Binding a surface where greasy side chains lie among charged and polar ones poses a chemical problem: an antibody must shed water from the first kind without leaving the others buried and unpaired. Here the surface belonged to a DUF2442 domain-containing protein from Alphaproteobacteria, and the binder was an antibody Fv. All structures and effects on binding described here were a computational model's best guesses, and none was measured.

Target sequence: MASANISEVRITAAHDGEAELLVTLTFANGGRSLVTLDEFAARTLLASTNASTSEQLIGVSWDQVRDALIASSNRFTEHTA

Starting binder: VH: QVQLVQSGAEVKKPGSSVKVSCKASGGIFTRYFIHWVRQAPGQGLEWIGRIDPGDGVTNYNQKFKGRATITADKSTSTAYMELSSLRSEDTAVYYCARSKYQQRGLLEYWGQGTLVTVSS VL: QIQLTQSPSSLSASVGDRVTITCSASSSSELFYWYQQKPGKAPKAWIYYGDVLQSGVPSRFSGSGSGTDYTLTISSLQPEDFATYYCQQDKDNLVTFGGGTKVEIK

The predicted pose of the binder on its target:
């Protein structure tokens, strides 16, 4: 995939009362994509990038965002009913 | 194991309504979105809308706004889609599908489909 | 309200051929997803986040793209790949599907 980096970050509230992180990815060609991270994915991304605030995520690569999203998804594959 | 089981096929007259059910099992019902997608014979996929069962918030394709109503019953883990003022062009297979909260556009699991036939 | 242009609408190819399907959006806001559908069956999620294969999808499939233009590629077409493929985008709480690409084996 073409490279993309976080260019904007917003914190919003999910309907279940947990925080979500809304990030904008900007590609080298100027294209933009919007990605929503749940609280688990956001905390994973902060930890993996050594960031302590959401603003420190500006410039983080899509690869790192994708890995956090996959990690968040995988916690639901532990066979809960 | 995630499973979405839909109600059986229906034959309807023009001008009537249909209500299709989708019973979900596996996981926590209120942590996933339920979507409705239809497919007319030989045609592509057409998204109708979705519901967040946790708070009842819905989003609809503008084409169906005013005719489609999506609801959910948390106590039975069942979502419903009702389509009113049926026309012959509403003849289609209607699917429910589930997306994860953080990937609300990824329709990861699909029901078996419900054929709705509208004919006089 | 077609927001995704998927091409070609159909194609016919031989076993072993490289097949490329494209999908273009008028604007981008969410990442693209791909679905495979065989006749008489519900669609299956196939590729998500533009380039991540769903579990069980053979490695001959790949996804790529940037911004508004995405592709699905089959590096060496097999008989079981005979299906219709749909791209899809979620933007502003609305889901849109591409028109589909029917892949037929010669």
């Amino acid at each position: 995939m073409a490279s993309a980096n976080i260019s904007e970050v917003r914190i919003t509230a999910a309907h279940d009362g947990e925080a979500e992180l809304l990030v904008t990815l900007t590609f080298a060609n100027g294209g933009r994509s919007l990605v929503t991270l749940d609280e688990f994915a956001a905390r994973t991304l902060l930890a993996s990038t050594n960031a302590s605030t959401s603003e420190q995520l500006i410039g983080v690569s899509w690869d790192q965002v994708r890995d956090a999203l996959i990690a968040s998804s995988n916690r639901f594959t532990e066979h809960t009913a | 194991q995630v499973q979405l089981v839909q109600s059986g096929a229906e034959v309807k007259k023009p001008g009537s309504s249909v209500k299709v059910s989708c019973k979900a099992s596996g996981g926590i019902f209120t942590r996933y979105f339920i979507h409705w997608v239809r497919q007319a014979p030989g045609q592509g996929l057409e998204w109708i809308g979705r519901i967040d069962p946790g708070d009842g918030v819905t989003n609809y394709n503008q084409k169906f706004k005013g005719r489609a109503t999506i609801t959910a019953d948390k106590s039975t883990s069942t979502a419903y889609m009702e389509l009113s003022s049926l026309r012959s062009e509403d003849t289609a297979v209607y699917y429910c599908a589930r997306s994860k909260y953080q990937q609300r556009g990824l329709l990861e699991y699909w029901g078996q489909g419900t054929l709705v036939t509208v004919s006089s | 309200q077609i927001q995704l242009t998927q091409s070609p609408s159909s194609l016919s190819a031989s076993v072993g051929d490289r097949v490329t399907i494209t999908c273009s959006a008028s604007s981008s806001s969410e990442l693209f997803y791909w679905y495979q559908q065989k006749p008489g069956k519900a669609p299956k999620a196939w590729i998500y986040y533009g380039d991540v294969l769903q579990s069980g999808v053979p490695s001959r499939f790949s996804g790529s793209g940037s911004g508004t233009d995405y592709t699905l590629t089959i590096s060496s077409l097999q008989p079981e790949d005979f299906a219709t493929y749909y791209c899809q985008q979620d933007k502003d709480n609305l889901v849109t599907f591409g028109g589909g690409t029917k892949v037929e084996i010669k």

Binder residues carry H: for the heavy chain or L: for the light chain, numbered sequentially along each, while target residues have no prefix. Each candidate was built on, and compared with, the best design so far, called the baseline. The starting binder could not be placed reliably on the target, so its contacts were unknown.

The first candidate carried L:D51S, trading an acid in CDR-L2 for a small hydroxyl side chain. When it was modeled, the complex was destabilized. Its placement remained uncertain, so the loss could not be traced to a contact.

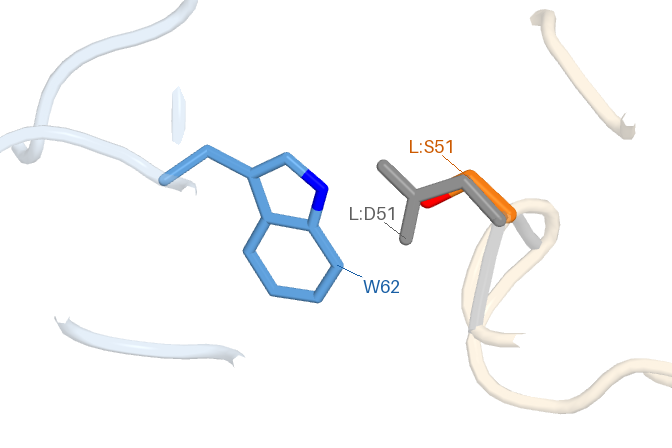
L:D51S near target W62, with the old binder overlaid on the new pose, the old side chain gray, the new one orange and target residues blue. Throughout, dashed lines are the polar contacts of just the one model drawn; the description keeps to bonds found in a majority of the models.

Next came L:S29V+L:G50Y, which enlarged small residues in CDR-L1 and CDR-L2. Under this variant, interaction with the target was predicted to be disfavored. No dependable pose emerged to show which replacement mattered.

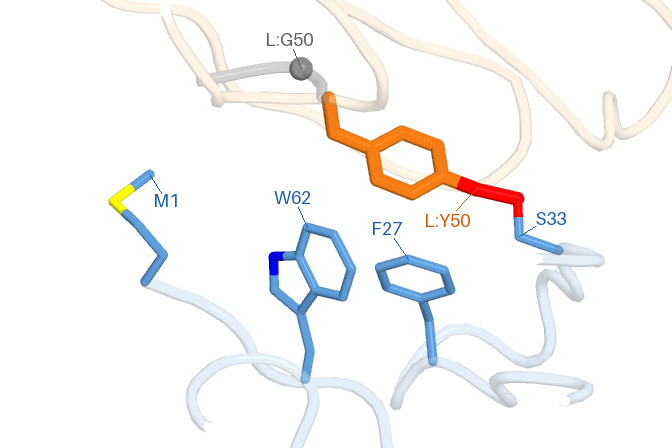
L:G50Y with target M1, F27, S33 and W62.

H:V57T+L:L31Y put hydroxyl-bearing side chains at aliphatic positions in CDR-H2 and CDR-L1. With these replacements, affinity was expected to decrease. The binding geometry was again unresolved.

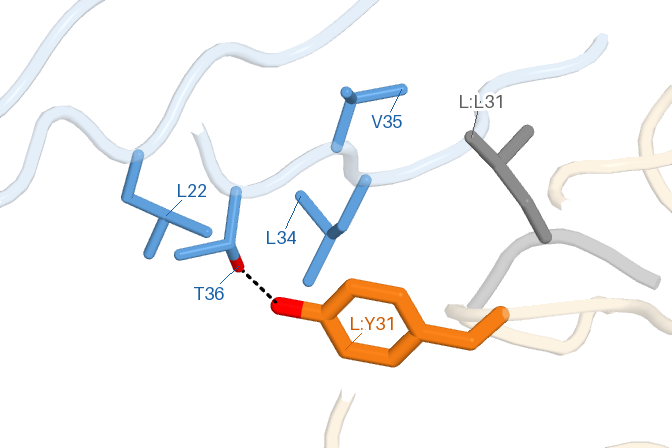
L:L31Y with target L22, L34, V35 and T36, the old binder overlaid on the new pose.

H:I28T made a CDR-H1 side chain smaller and more polar while keeping its branched shape. Given this replacement, the binder was predicted to bind about as well as before. It still had no settled placement, and the isoleucine stayed.

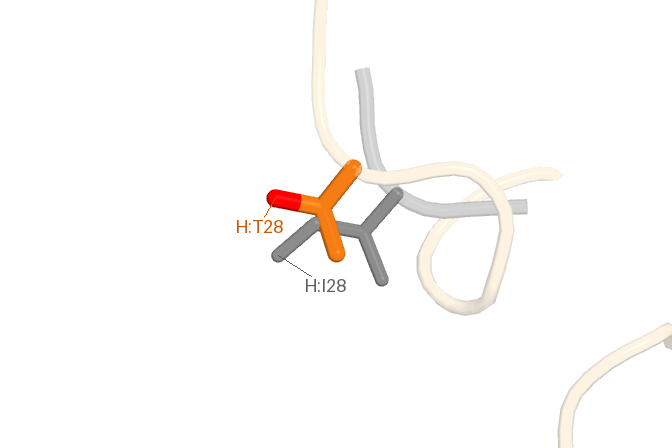
H:I28T, with no target residue near enough to draw.

L:L31N+L:Y48R+L:Y49V replaced a CDR-L1 leucine and adjacent tyrosines where the framework meets CDR-L2. The computed outcome for engagement of the target was a loss. Removing so much nonpolar surface may have been costly, but there was no trustworthy pose to check this against.

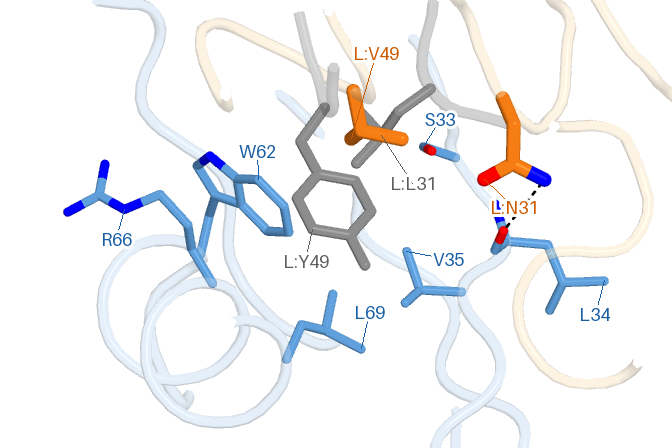
L:L31N and L:Y49V with target S33, L34, V35, W62, R66 and L69.

L:S28R+L:S29T brought a positive charge and a branched side chain to neighboring serine positions in CDR-L1. Upon this change, the complex was predicted to form less readily. The structure was too uncertain to say why.

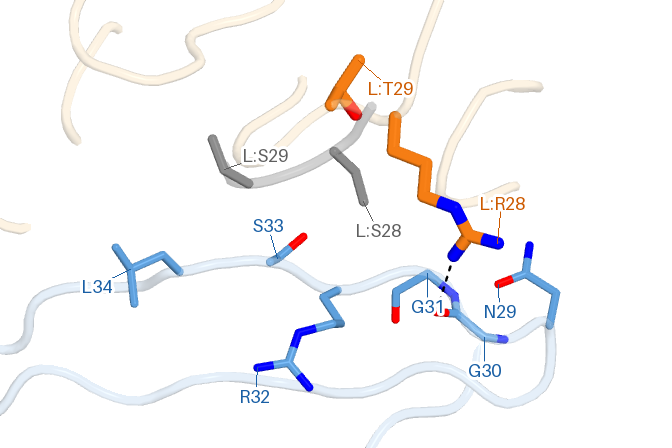
L:S28R+L:S29T with the target stretch from N29 to L34.

H:D52T+H:V57A+L:S29M removed a charge and some bulk from CDR-H2 and lengthened a CDR-L1 side chain. When these replacements were modeled, the complex was destabilized, once more without interpretable contacts.

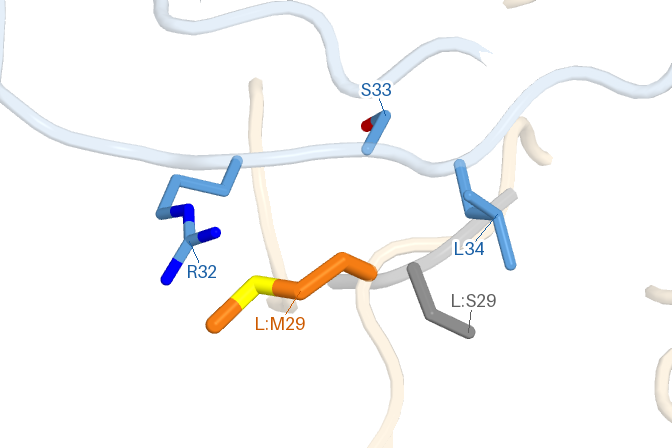
L:S29M with target R32, S33 and L34.

L:S29G+L:Y49T removed a side chain from CDR-L1 and an aromatic ring from CDR-L2. Under this variant, the computed interaction was disfavored, and the pose stayed unresolved. Every candidate altering L:S29 or L:Y49 had fared worse, but always alongside other replacements, so neither position could be blamed alone. The starting design remained the baseline.

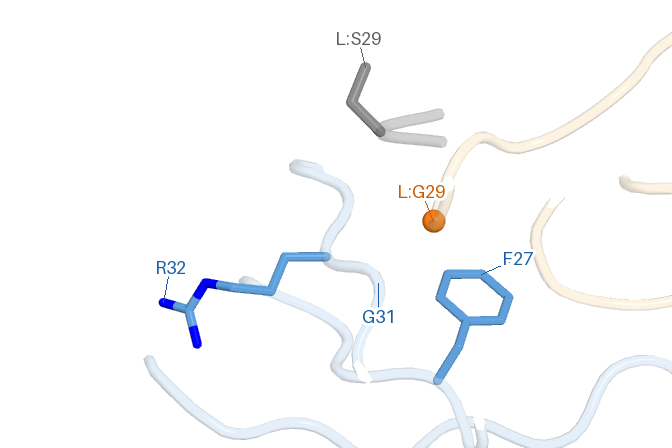
L:S29G with target F27, G31 and R32, the old binder overlaid on the new pose.

H:K100R+L:E30P exchanged one basic residue for another in CDR-H3 and an acid for proline in CDR-L1. With this pair, predicted affinity increased greatly, and the candidate became the baseline.

The binder now had a well-defined position. H:R100 hydrogen-bonded to the backbone of S73, in a target helix, while L:P30 nestled against L25 and F27 from a strand and W62 from a helix. Proline's nonpolar ring probably suited that cluster better than glutamate, whose charge is costly to bury, and it may also have stiffened the loop. Arginine offers more hydrogen-bonding geometries than lysine. Because the replacements arrived together, their shares of the gain were unknown.

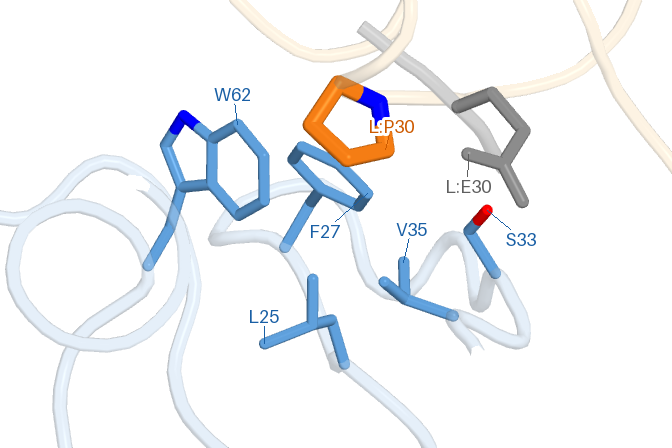
L:E30P with target L25, F27, S33, V35 and W62, the old binder overlaid on the new pose.

H:Q102Y replaced a CDR-H3 glutamine that rested against D38. Given the tyrosine, the binder was predicted to bind better, and this became the baseline.

H:Y102 lay along T36, L37 and D38 and hydrogen-bonded to E20. In exchange, E20 lost its hydrogen bond with H:Y101 and its salt bridge with H:R104. A broad ring with a polar tip apparently more than repaid those losses, perhaps because it could cover the strand and satisfy the acid at once.

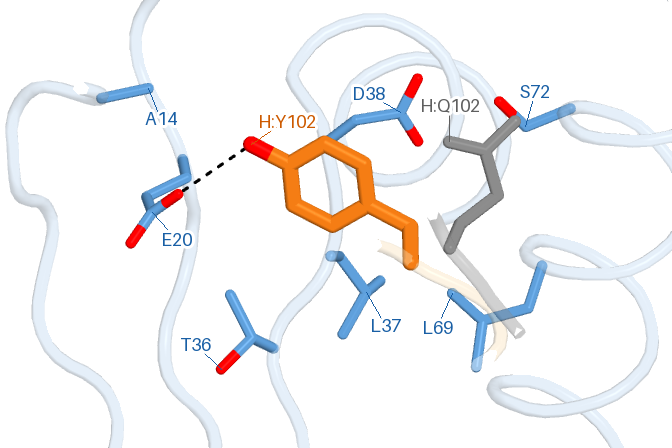
H:Q102Y with target residues including E20, T36, L37 and D38.

H:F29L+H:G54S+L:Y48F altered CDR-H1, CDR-H2 and the light-chain framework. Beforehand, H:F29 had no consistent partner, H:G54 grazed H15, and L:Y48 only brushed I70. The predicted outcome for engagement was an improvement, and all three replacements entered the baseline.

H:L29 now leaned on F76, as did its neighbor H:T30, and L:F48 settled against I70. H:S54 still only grazed H15. Closer nonpolar packing against the target's helical residues was a plausible explanation, although no replacement was tested separately.

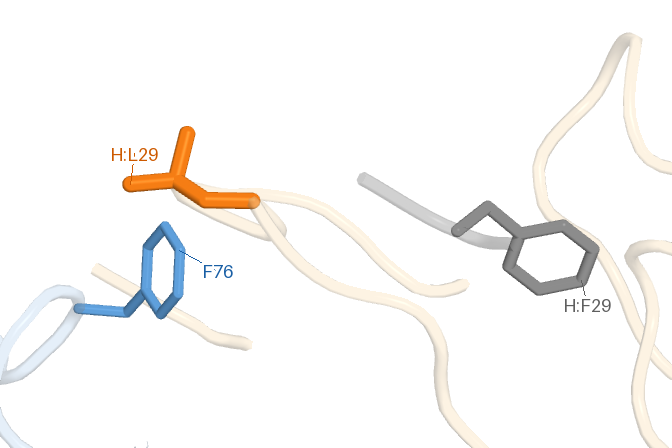
H:F29L with target F76, the old binder overlaid on the new pose.

L:S28G+L:G50H+L:D51E returned to the light-chain loops. L:S28 had lain against F27 and G31 and hydrogen-bonded to N29, L:G50 had no lasting contact, and L:D51 formed a salt bridge with R66. Upon these replacements, the complex was predicted to form far less readily, so the baseline stood.

The binder could no longer be placed with confidence. Glycine removed the serine's hydroxyl and may have loosened the loop holding L:P30. Histidine may have crowded CDR-L2, and glutamate may have carried its charge too far for R66. Any combination of these could have been responsible.

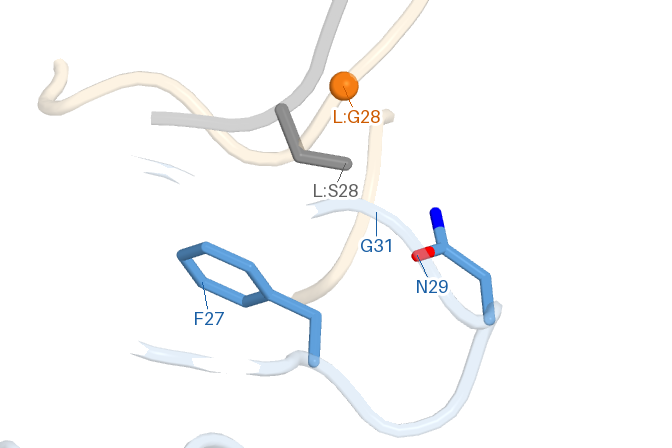
L:S28G with target F27, N29 and G31, the variant overlaid on the earlier pose.

L:V52F enlarged a CDR-L2 residue that sat against I70. When it was modeled, the complex was destabilized, and valine was retained. Phenylalanine touched the same I70 and found no new partner. The contacts did not explain the loss, though the ring may have fitted less comfortably than the compact valine.

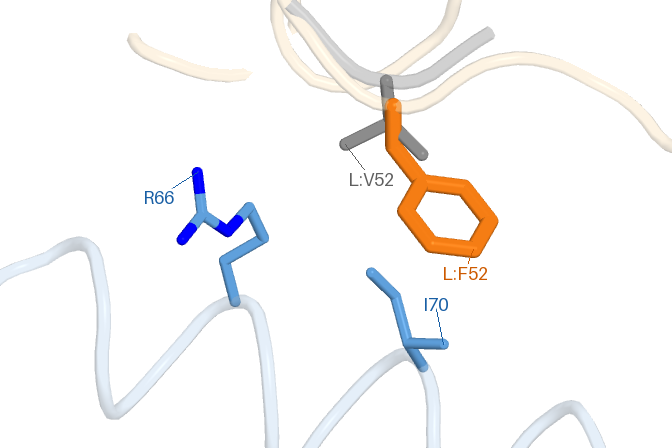
L:V52F with target R66 and I70.

H:Y102Q restored the original glutamine where tyrosine had been hydrogen-bonding to E20 and lying against E20, T36, L37 and D38. Under this variant, interaction was predicted to be disfavored, so tyrosine stayed.

Glutamine kept only the contact with D38, and neighboring H:Q103 lost its hydrogen bond to S73, suggesting that the ring also helped position the loop. Tyrosine had now been preferred as a single replacement in both directions and on different backgrounds.

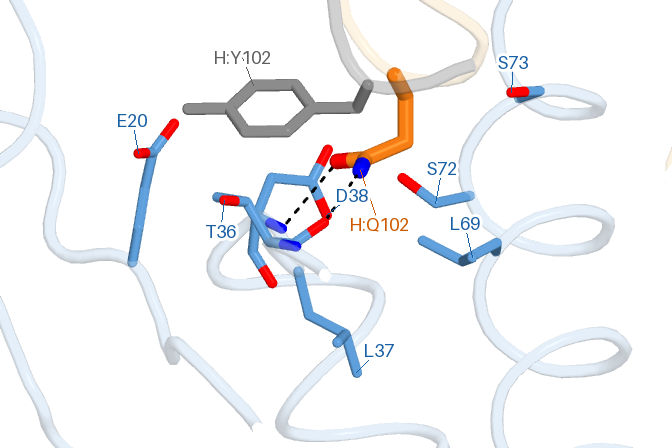
H:Y102Q with target residues including E20, T36, L37, D38 and S73.

H:Y109F removed the hydroxyl from a CDR-H3 tyrosine that just reached E78. With this replacement, affinity was expected to stay roughly put, and the baseline was kept. H:F109 lay against E78, H79 and T80, while L:P30 lost contact with V35. These changes may have canceled, or packing on the target's possibly mobile tail may have been worth little.

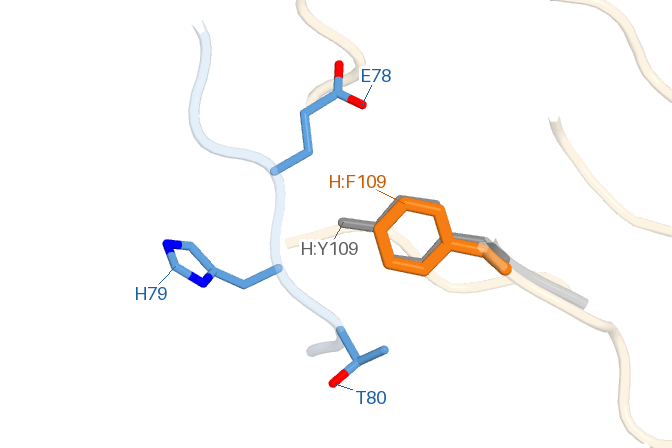
H:Y109F with target E78, H79 and T80.

The best design overall therefore carried H:F29L+H:G54S+H:K100R+H:Q102Y+L:E30P+L:Y48F. It was predicted to bind far better than the start, through a confidently modeled interface.

Final binder: VH: QVQLVQSGAEVKKPGSSVKVSCKASGGILTRYFIHWVRQAPGQGLEWIGRIDPSDGVTNYNQKFKGRATITADKSTSTAYMELSSLRSEDTAVYYCARSRYYQRGLLEYWGQGTLVTVSS VL: QIQLTQSPSSLSASVGDRVTITCSASSSSPLFYWYQQKPGKAPKAWIFYGDVLQSGVPSRFSGSGSGTDYTLTISSLQPEDFATYYCQQDKDNLVTFGGGTKVEIK

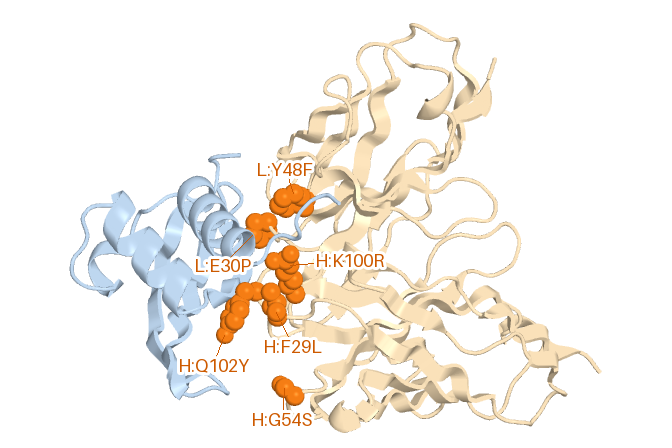
The whole final complex, with the target pale blue, the binder pale orange and side chains that differ from the start as orange spheres.

For this target, the predictions favored nonpolar cover in two regions. The cluster of L25, F27, V35 and W62 took a compact, uncharged proline at L:30. The helical surface took an aromatic L:Y49 across W62, R66, L69 and I70, with L:F48 and the small L:V52 on I70, and H:L29 and H:T30 on F76. The best-isolated preference was for tyrosine at H:102, its ring along T36 to D38 and its polar tip suited to E20.

Polar partners surrounded this packing: H:R100 and H:Q103 for S73, L:S28 for N29, and the short acid L:D51 for R66. Contacts from H:R31 to H15, L:S66 to S3 and L:K91 to the R32 backbone were present but never tested.

The predictions argued against glutamine at H:102, a bulky ring at L:52 and, on the starting design, serine at L:51. Less certainly, since the replacements came in groups, they argued against an acid at L:30, removing the ring at L:49, and disturbing L:S28, L:G50 and L:D51 together.